Minibinder design against an Actinomycetes thioesterase

The target is a thioesterase from Actinomycetes.

Target sequence: MSKIFRKSFEVRWDDVDLNGHLRSTRYLEYASTARLSFLTEAGWDIRALHKGGFAVVLLSEEVRYLRELFFAEQLSVSCEVVGLSTDGSRWRIRHAVSREDGGQAAVIRSLGACIDVQARKITAPLPGLRAALEAARSDVCEVIASRP

Starting binder sequence: MSDYEHYVVMLSSFDYDSDDEYIAEFKKIVAKAKKEYPDAKAASISPDDDGNLYFELYVKKKR

All structures and binding effects described here are computed estimates, and none has been tested by experiment.

Trial 1 swaps the binder's Met10 to Arg, and predicted affinity falls. On the binder's first strand, Met10 makes a backbone hydrogen bond with target Glu61 and rests its side chain against target Ser60. Arg keeps the bond but loses the packing, so a charged side chain probably fits here less well. The starting design remains the parent, the best design so far, on which each trial builds.

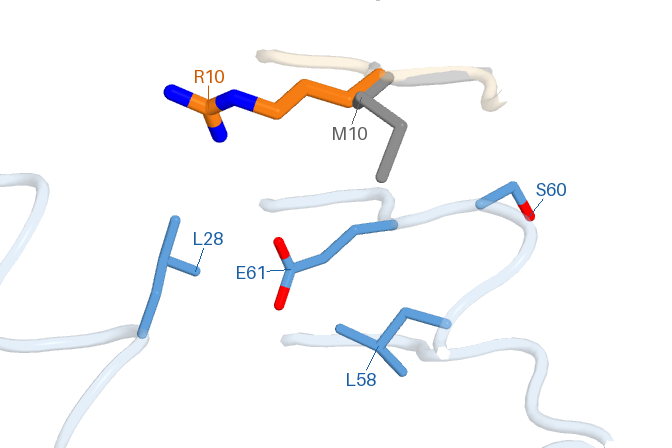
Met10 to Arg near target Leu28, Leu58, Ser60 and Glu61, with the old side chain gray, the new one orange and target residues blue. Throughout, dashed lines are the polar contacts of just the one model drawn; a bond that most other predictions lack is treated as absent in the text.

Trial 2 changes the binder's Leu11 to Thr, giving a poorer predicted binder. Both residues only graze target Leu59 and Ser60, so direct contacts explain little. Binder Tyr37 stops packing against target Arg64, which may mean that the larger Leu supports the binder's own fold.

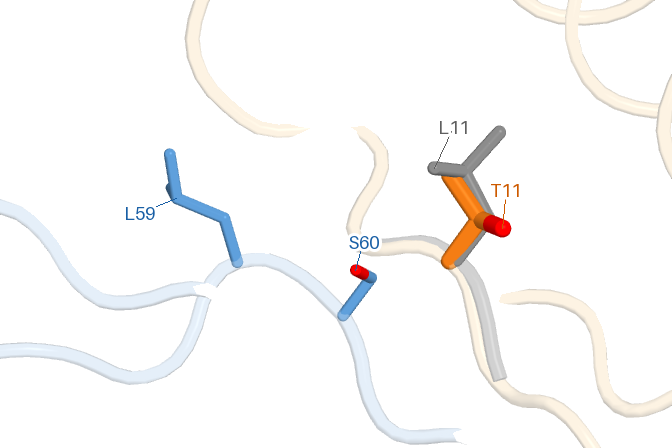
Leu11 to Thr beside target Leu59 and Ser60.

In trial 3, the binder's Val9 goes to Arg, and computed binding goes down. Either side chain lies against target Glu62, but Arg forms no salt bridge despite the opposite charge. The contact between binder Tyr37 and target Arg64 also loosens.

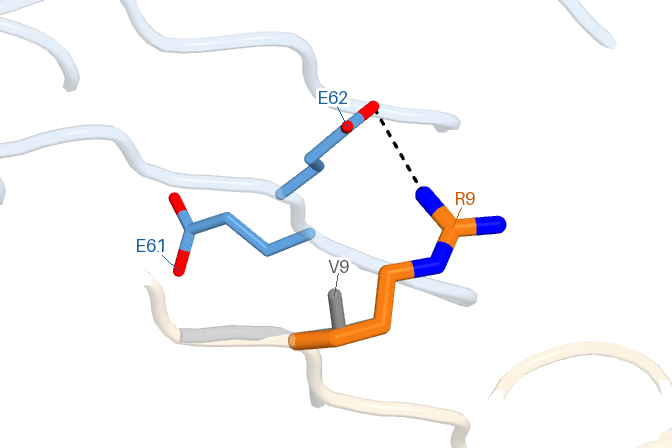
Val9 to Arg beside target Glu61 and Glu62.

Trial 4 takes the binder's Tyr7 to Arg, and predicted affinity is about the same. Tyr hydrogen-bonds to target Glu62 and packs against both it and target Arg64. Arg keeps only the Arg64 contact, bringing like charges together, and binder Tyr37 loses its hold on Arg64. The contacts do not explain why this costs so little. The parent keeps Tyr.

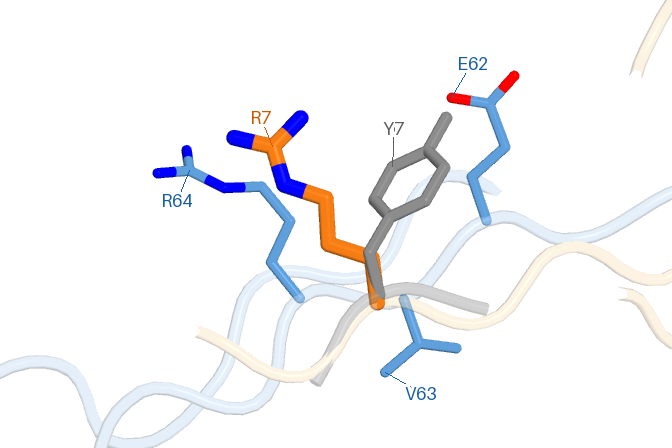
Tyr7 to Arg with target Glu62, Val63 and Arg64.

Trial 5 swaps the binder's Ala43 to Pro, for a predicted gain. Neither residue makes lasting contact with the target. Proline restricts the backbone, so it may steady this binder loop and help indirectly. The Pro43 design becomes the parent.

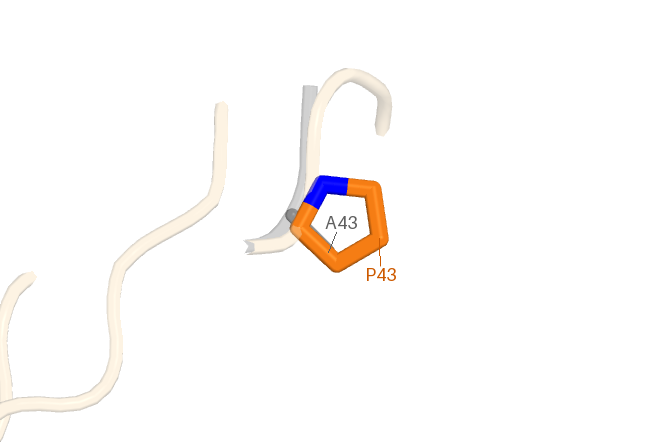
Ala43 to Pro, with no target residue near enough to be drawn.

In trial 6, the binder's Asp15 changes to Glu, leaving computed binding essentially level. In the loop after the first strand, Asp forms a salt bridge with target Arg90 and touches target Ile122. The longer Glu does both and adds a bridge to target Arg147. Exposed charge pairs compete with water, which may be why this brings no benefit. Asp stays.

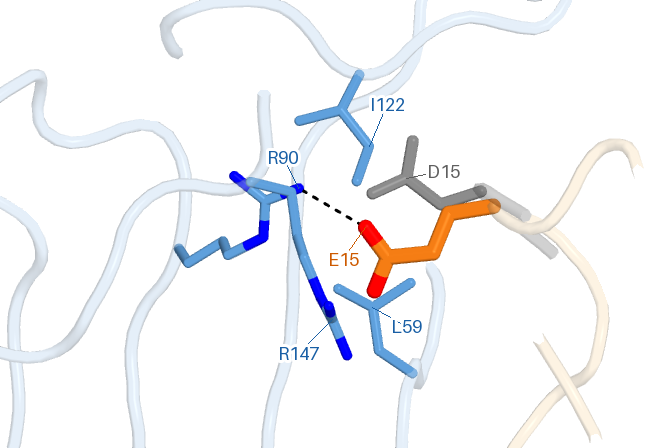
Asp15 to Glu among target Leu59, Arg90, Ile122 and Arg147.

Trial 7 replaces the binder's Phe14 with Trp, and the design is predicted to bind about as well as the parent. Phe sits against target Ile115, Arg120 and Ile122. Trp trades Ile122 for target Val57 and Leu59, while binder Ser12 gains hydrogen bonds to the target backbone. This largely greasy patch seems to accept either ring, and Phe is retained.

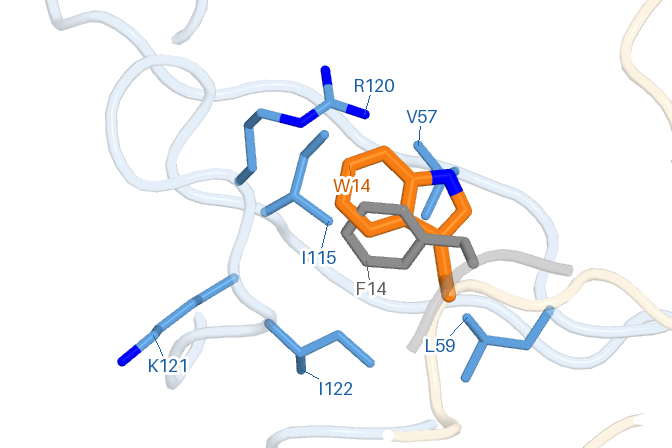
Phe14 to Trp among target Val57, Leu59, Ile115, Arg120 and Ile122.

Trial 8 swaps the binder's Glu5 to Arg, with no clear change in predicted affinity. Glu, early in the first strand, forms a salt bridge with target Arg64 and packs against it and target Leu66. Arg touches only Leu66, but binder Glu36 now pairs with Arg64, perhaps compensating. The swap is not kept.

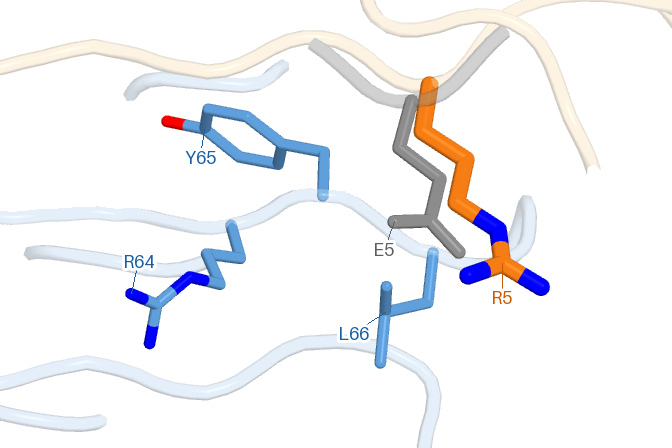
Glu5 to Arg near target Arg64, Tyr65 and Leu66.

In trial 9, the binder's Val9 becomes Lys, and the result is a predicted loss. Like Arg before it, Lys lies against target Glu62 without forming a salt bridge. Val is branched close to the backbone and favors strands, so both long, charged replacements may give up strand stability for nothing in return.

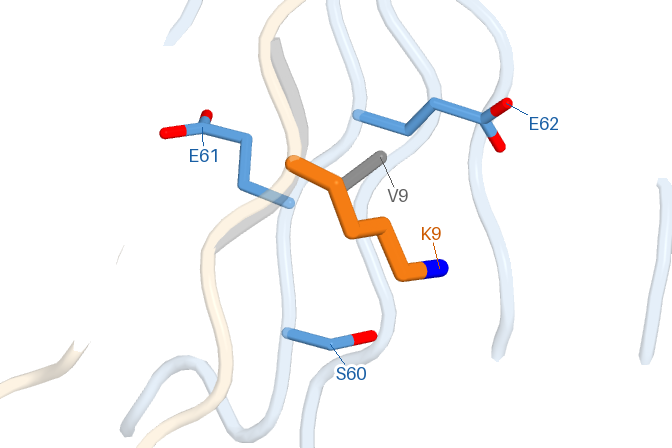
Val9 to Lys near target Ser60, Glu61 and Glu62.

Trial 10 combines two binder swaps, Val8 to Gln and Asp17 to Gln, and predicted affinity rises. Position 8 keeps its backbone hydrogen bond with target Val63. Loop residue 17, previously out of contact, now brushes target Arg147, and binder Met10 gains a backbone hydrogen bond to target Ser60. These modest changes do not show which swap is responsible. Both pass into the new parent.

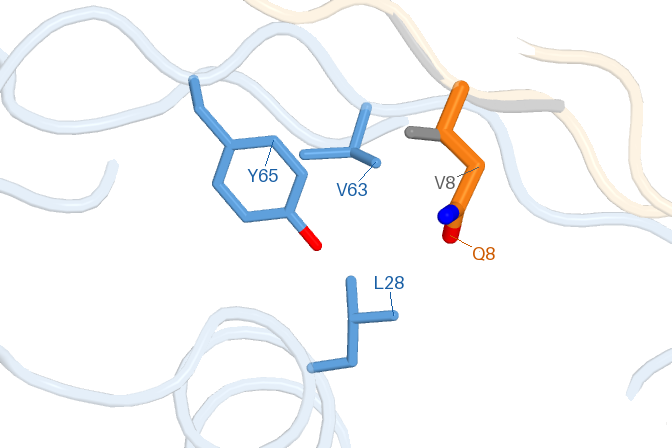
Val8 to Gln near target Leu28, Val63 and Tyr65.

Trial 11 changes the binder's Asp15 to Asn, and computed binding holds steady. The neutral amide still touches target Ile122 but gives up the salt bridge with target Arg90. As with Glu, the result suggests that charge pairing here contributes little. The parent is unchanged.

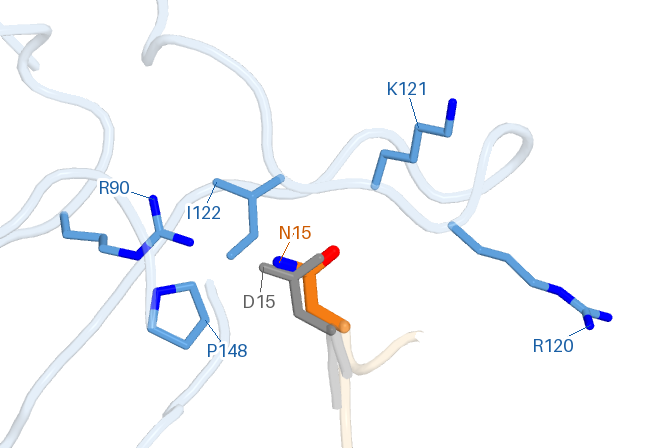
Asp15 to Asn near target Arg90, Ile122 and Pro148.

In trial 12, the binder's Ser12 goes to Ile, and the design is predicted to bind worse. Both residues pack against target Leu59 and share a backbone hydrogen bond with it. With Ile, however, binder Met10 loses contact with target Leu58 and Ser60, and binder Phe14 with target Ile122. Extra bulk where strand turns into loop probably unseats these neighbors.

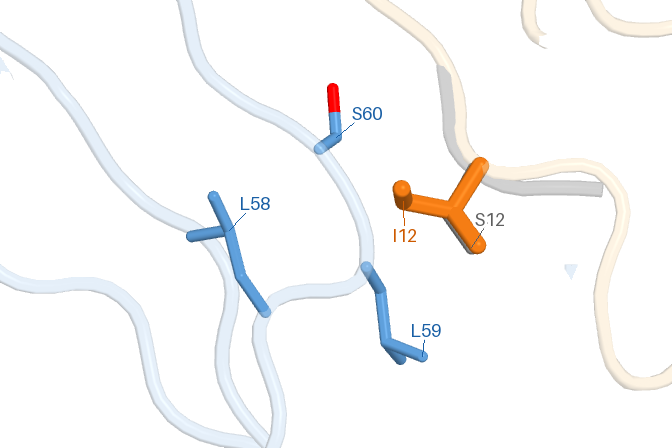
Ser12 to Ile beside target Leu58, Leu59 and Ser60.

Trial 13 pairs the binder swaps Tyr7 to Phe and Gln8 to Ile, and predicted affinity falls sharply. Phe lacks the hydroxyl that bonds to target Glu62, though it packs against Glu62 and Arg64. Ile keeps the backbone bond with target Val63 and adds contact with target Tyr65, while binder Val59 loses contact with Arg64. The missing hydroxyl is an incomplete explanation, since Arg7 lost the same bond without a clear penalty. Neither swap can be blamed alone, and both are dropped.

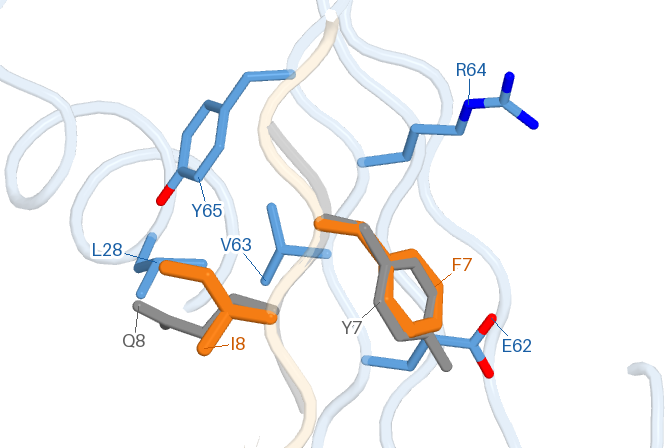
Tyr7 to Phe and Gln8 to Ile with target Leu28, Glu62, Val63, Arg64 and Tyr65.

Trial 14 swaps the binder's Met10 to Tyr and Leu11 to Thr, yielding a poorer predicted binder. Tyr preserves the backbone bonds but loses Met's packing against target Leu58 and Ser60, and Thr again has only glancing contact with the target. Thr11 was unfavorable by itself, so the share due to Tyr is uncertain.

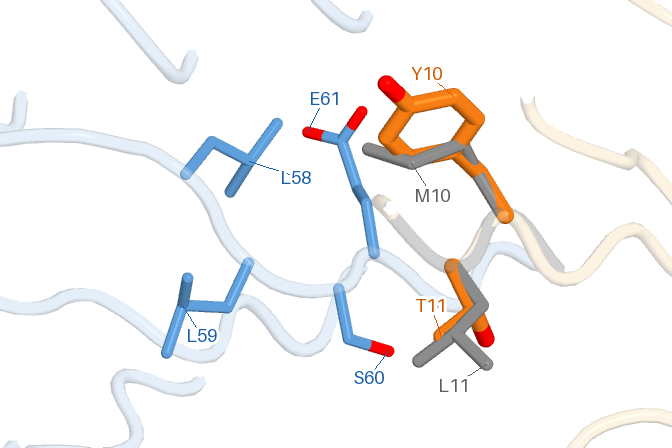
Met10 to Tyr and Leu11 to Thr along target Leu58, Leu59, Ser60 and Glu61.

In trial 15, the binder's Glu5 changes to Trp, and computed binding goes up. The salt bridge with target Arg64 disappears, and Trp packs against both Arg64 and target Leu66. A broad aromatic ring can cover an arginine and a leucine together, which plausibly outweighs an exposed charge pair. This design becomes the parent.

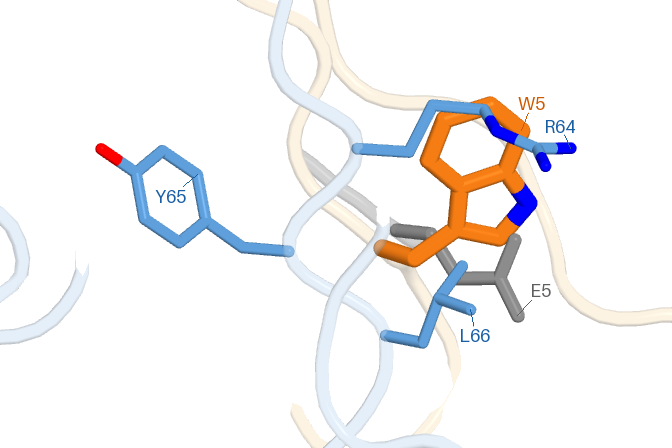
Glu5 to Trp beside target Arg64, Tyr65 and Leu66.

Trial 16 changes the binder's Asp15 to Glu and Tyr54 to Trp, with predicted affinity much as before. Glu keeps the bridge to target Arg90 and trades contact with target Pro148 for Leu59, which binder Phe14 stops touching. On the third strand, Trp54 reaches target Leu28, where Tyr had no lasting contact. The added surface brings no net benefit, and neither swap is carried forward.

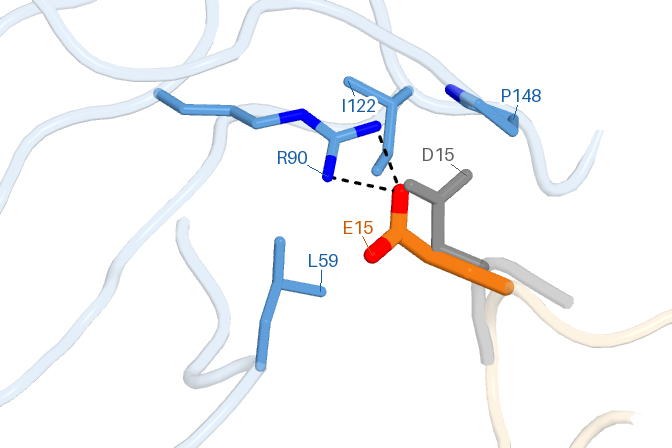
Asp15 to Glu with target Leu59, Arg90, Ile122 and Pro148.

Trial 17 makes the binder swap Asp15 to Glu alone, and the design is a comparable predicted binder. Glu reproduces Asp's bridge to target Arg90 and its packing against target Ile122 and Pro148. Side-chain length again seems to matter little here, and Asp stays.

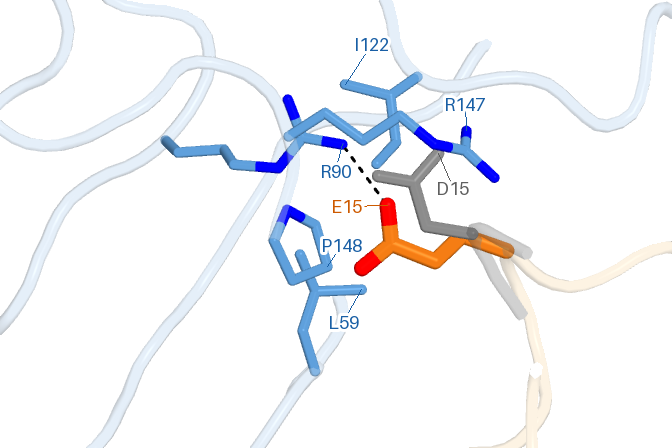
Asp15 to Glu near target Leu59, Arg90, Ile122, Arg147 and Pro148.

The best design comes from trial 15 and is predicted to bind far better than the start. It carries Glu5 to Trp, Val8 to Gln, Asp17 to Gln and Ala43 to Pro.

Final binder sequence: MSDYWHYQVMLSSFDYQSDDEYIAEFKKIVAKAKKEYPDAKAPSISPDDDGNLYFELYVKKKR

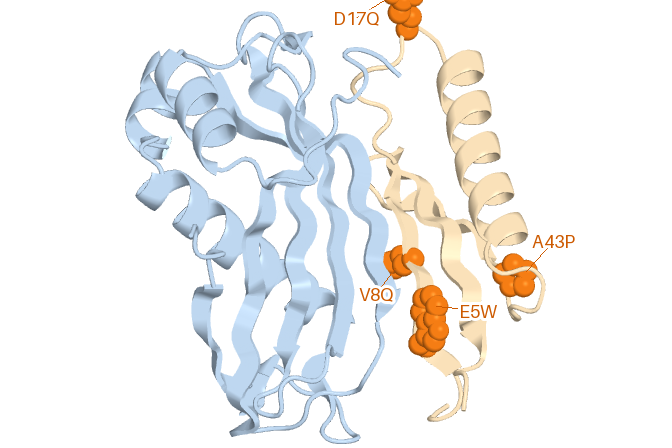
The final complex, with the target pale blue, the binder pale orange and side chains that differ from the start as orange spheres.

The predictions favor a binder that pairs a strand with the target's, through backbone hydrogen bonds from binder His6, Gln8, Met10 and Ser12 to target Tyr65, Val63, Glu61 and Leu59. Along it, they favor Trp5 over target Arg64 and Leu66, compact Val9 against target Glu62, flexible Met10, Leu11 and small Ser12. In the following loop, either Phe or Trp at binder position 14 suits the patch around target Ile115, and Asp, Glu or Asn serves at position 15. Binder Pro43 appears to help from outside the interface, and Gln8 and Gln17 are supported only as a pair.

The swaps to avoid in the binder, on these predictions, are long positive side chains at 9 or 10, Thr at 11, Ile at 12 and especially Phe7 combined with Ile8. Adding or removing salt bridges does little by itself, and the modeled interface seems to depend more on a well-seated strand and close packing.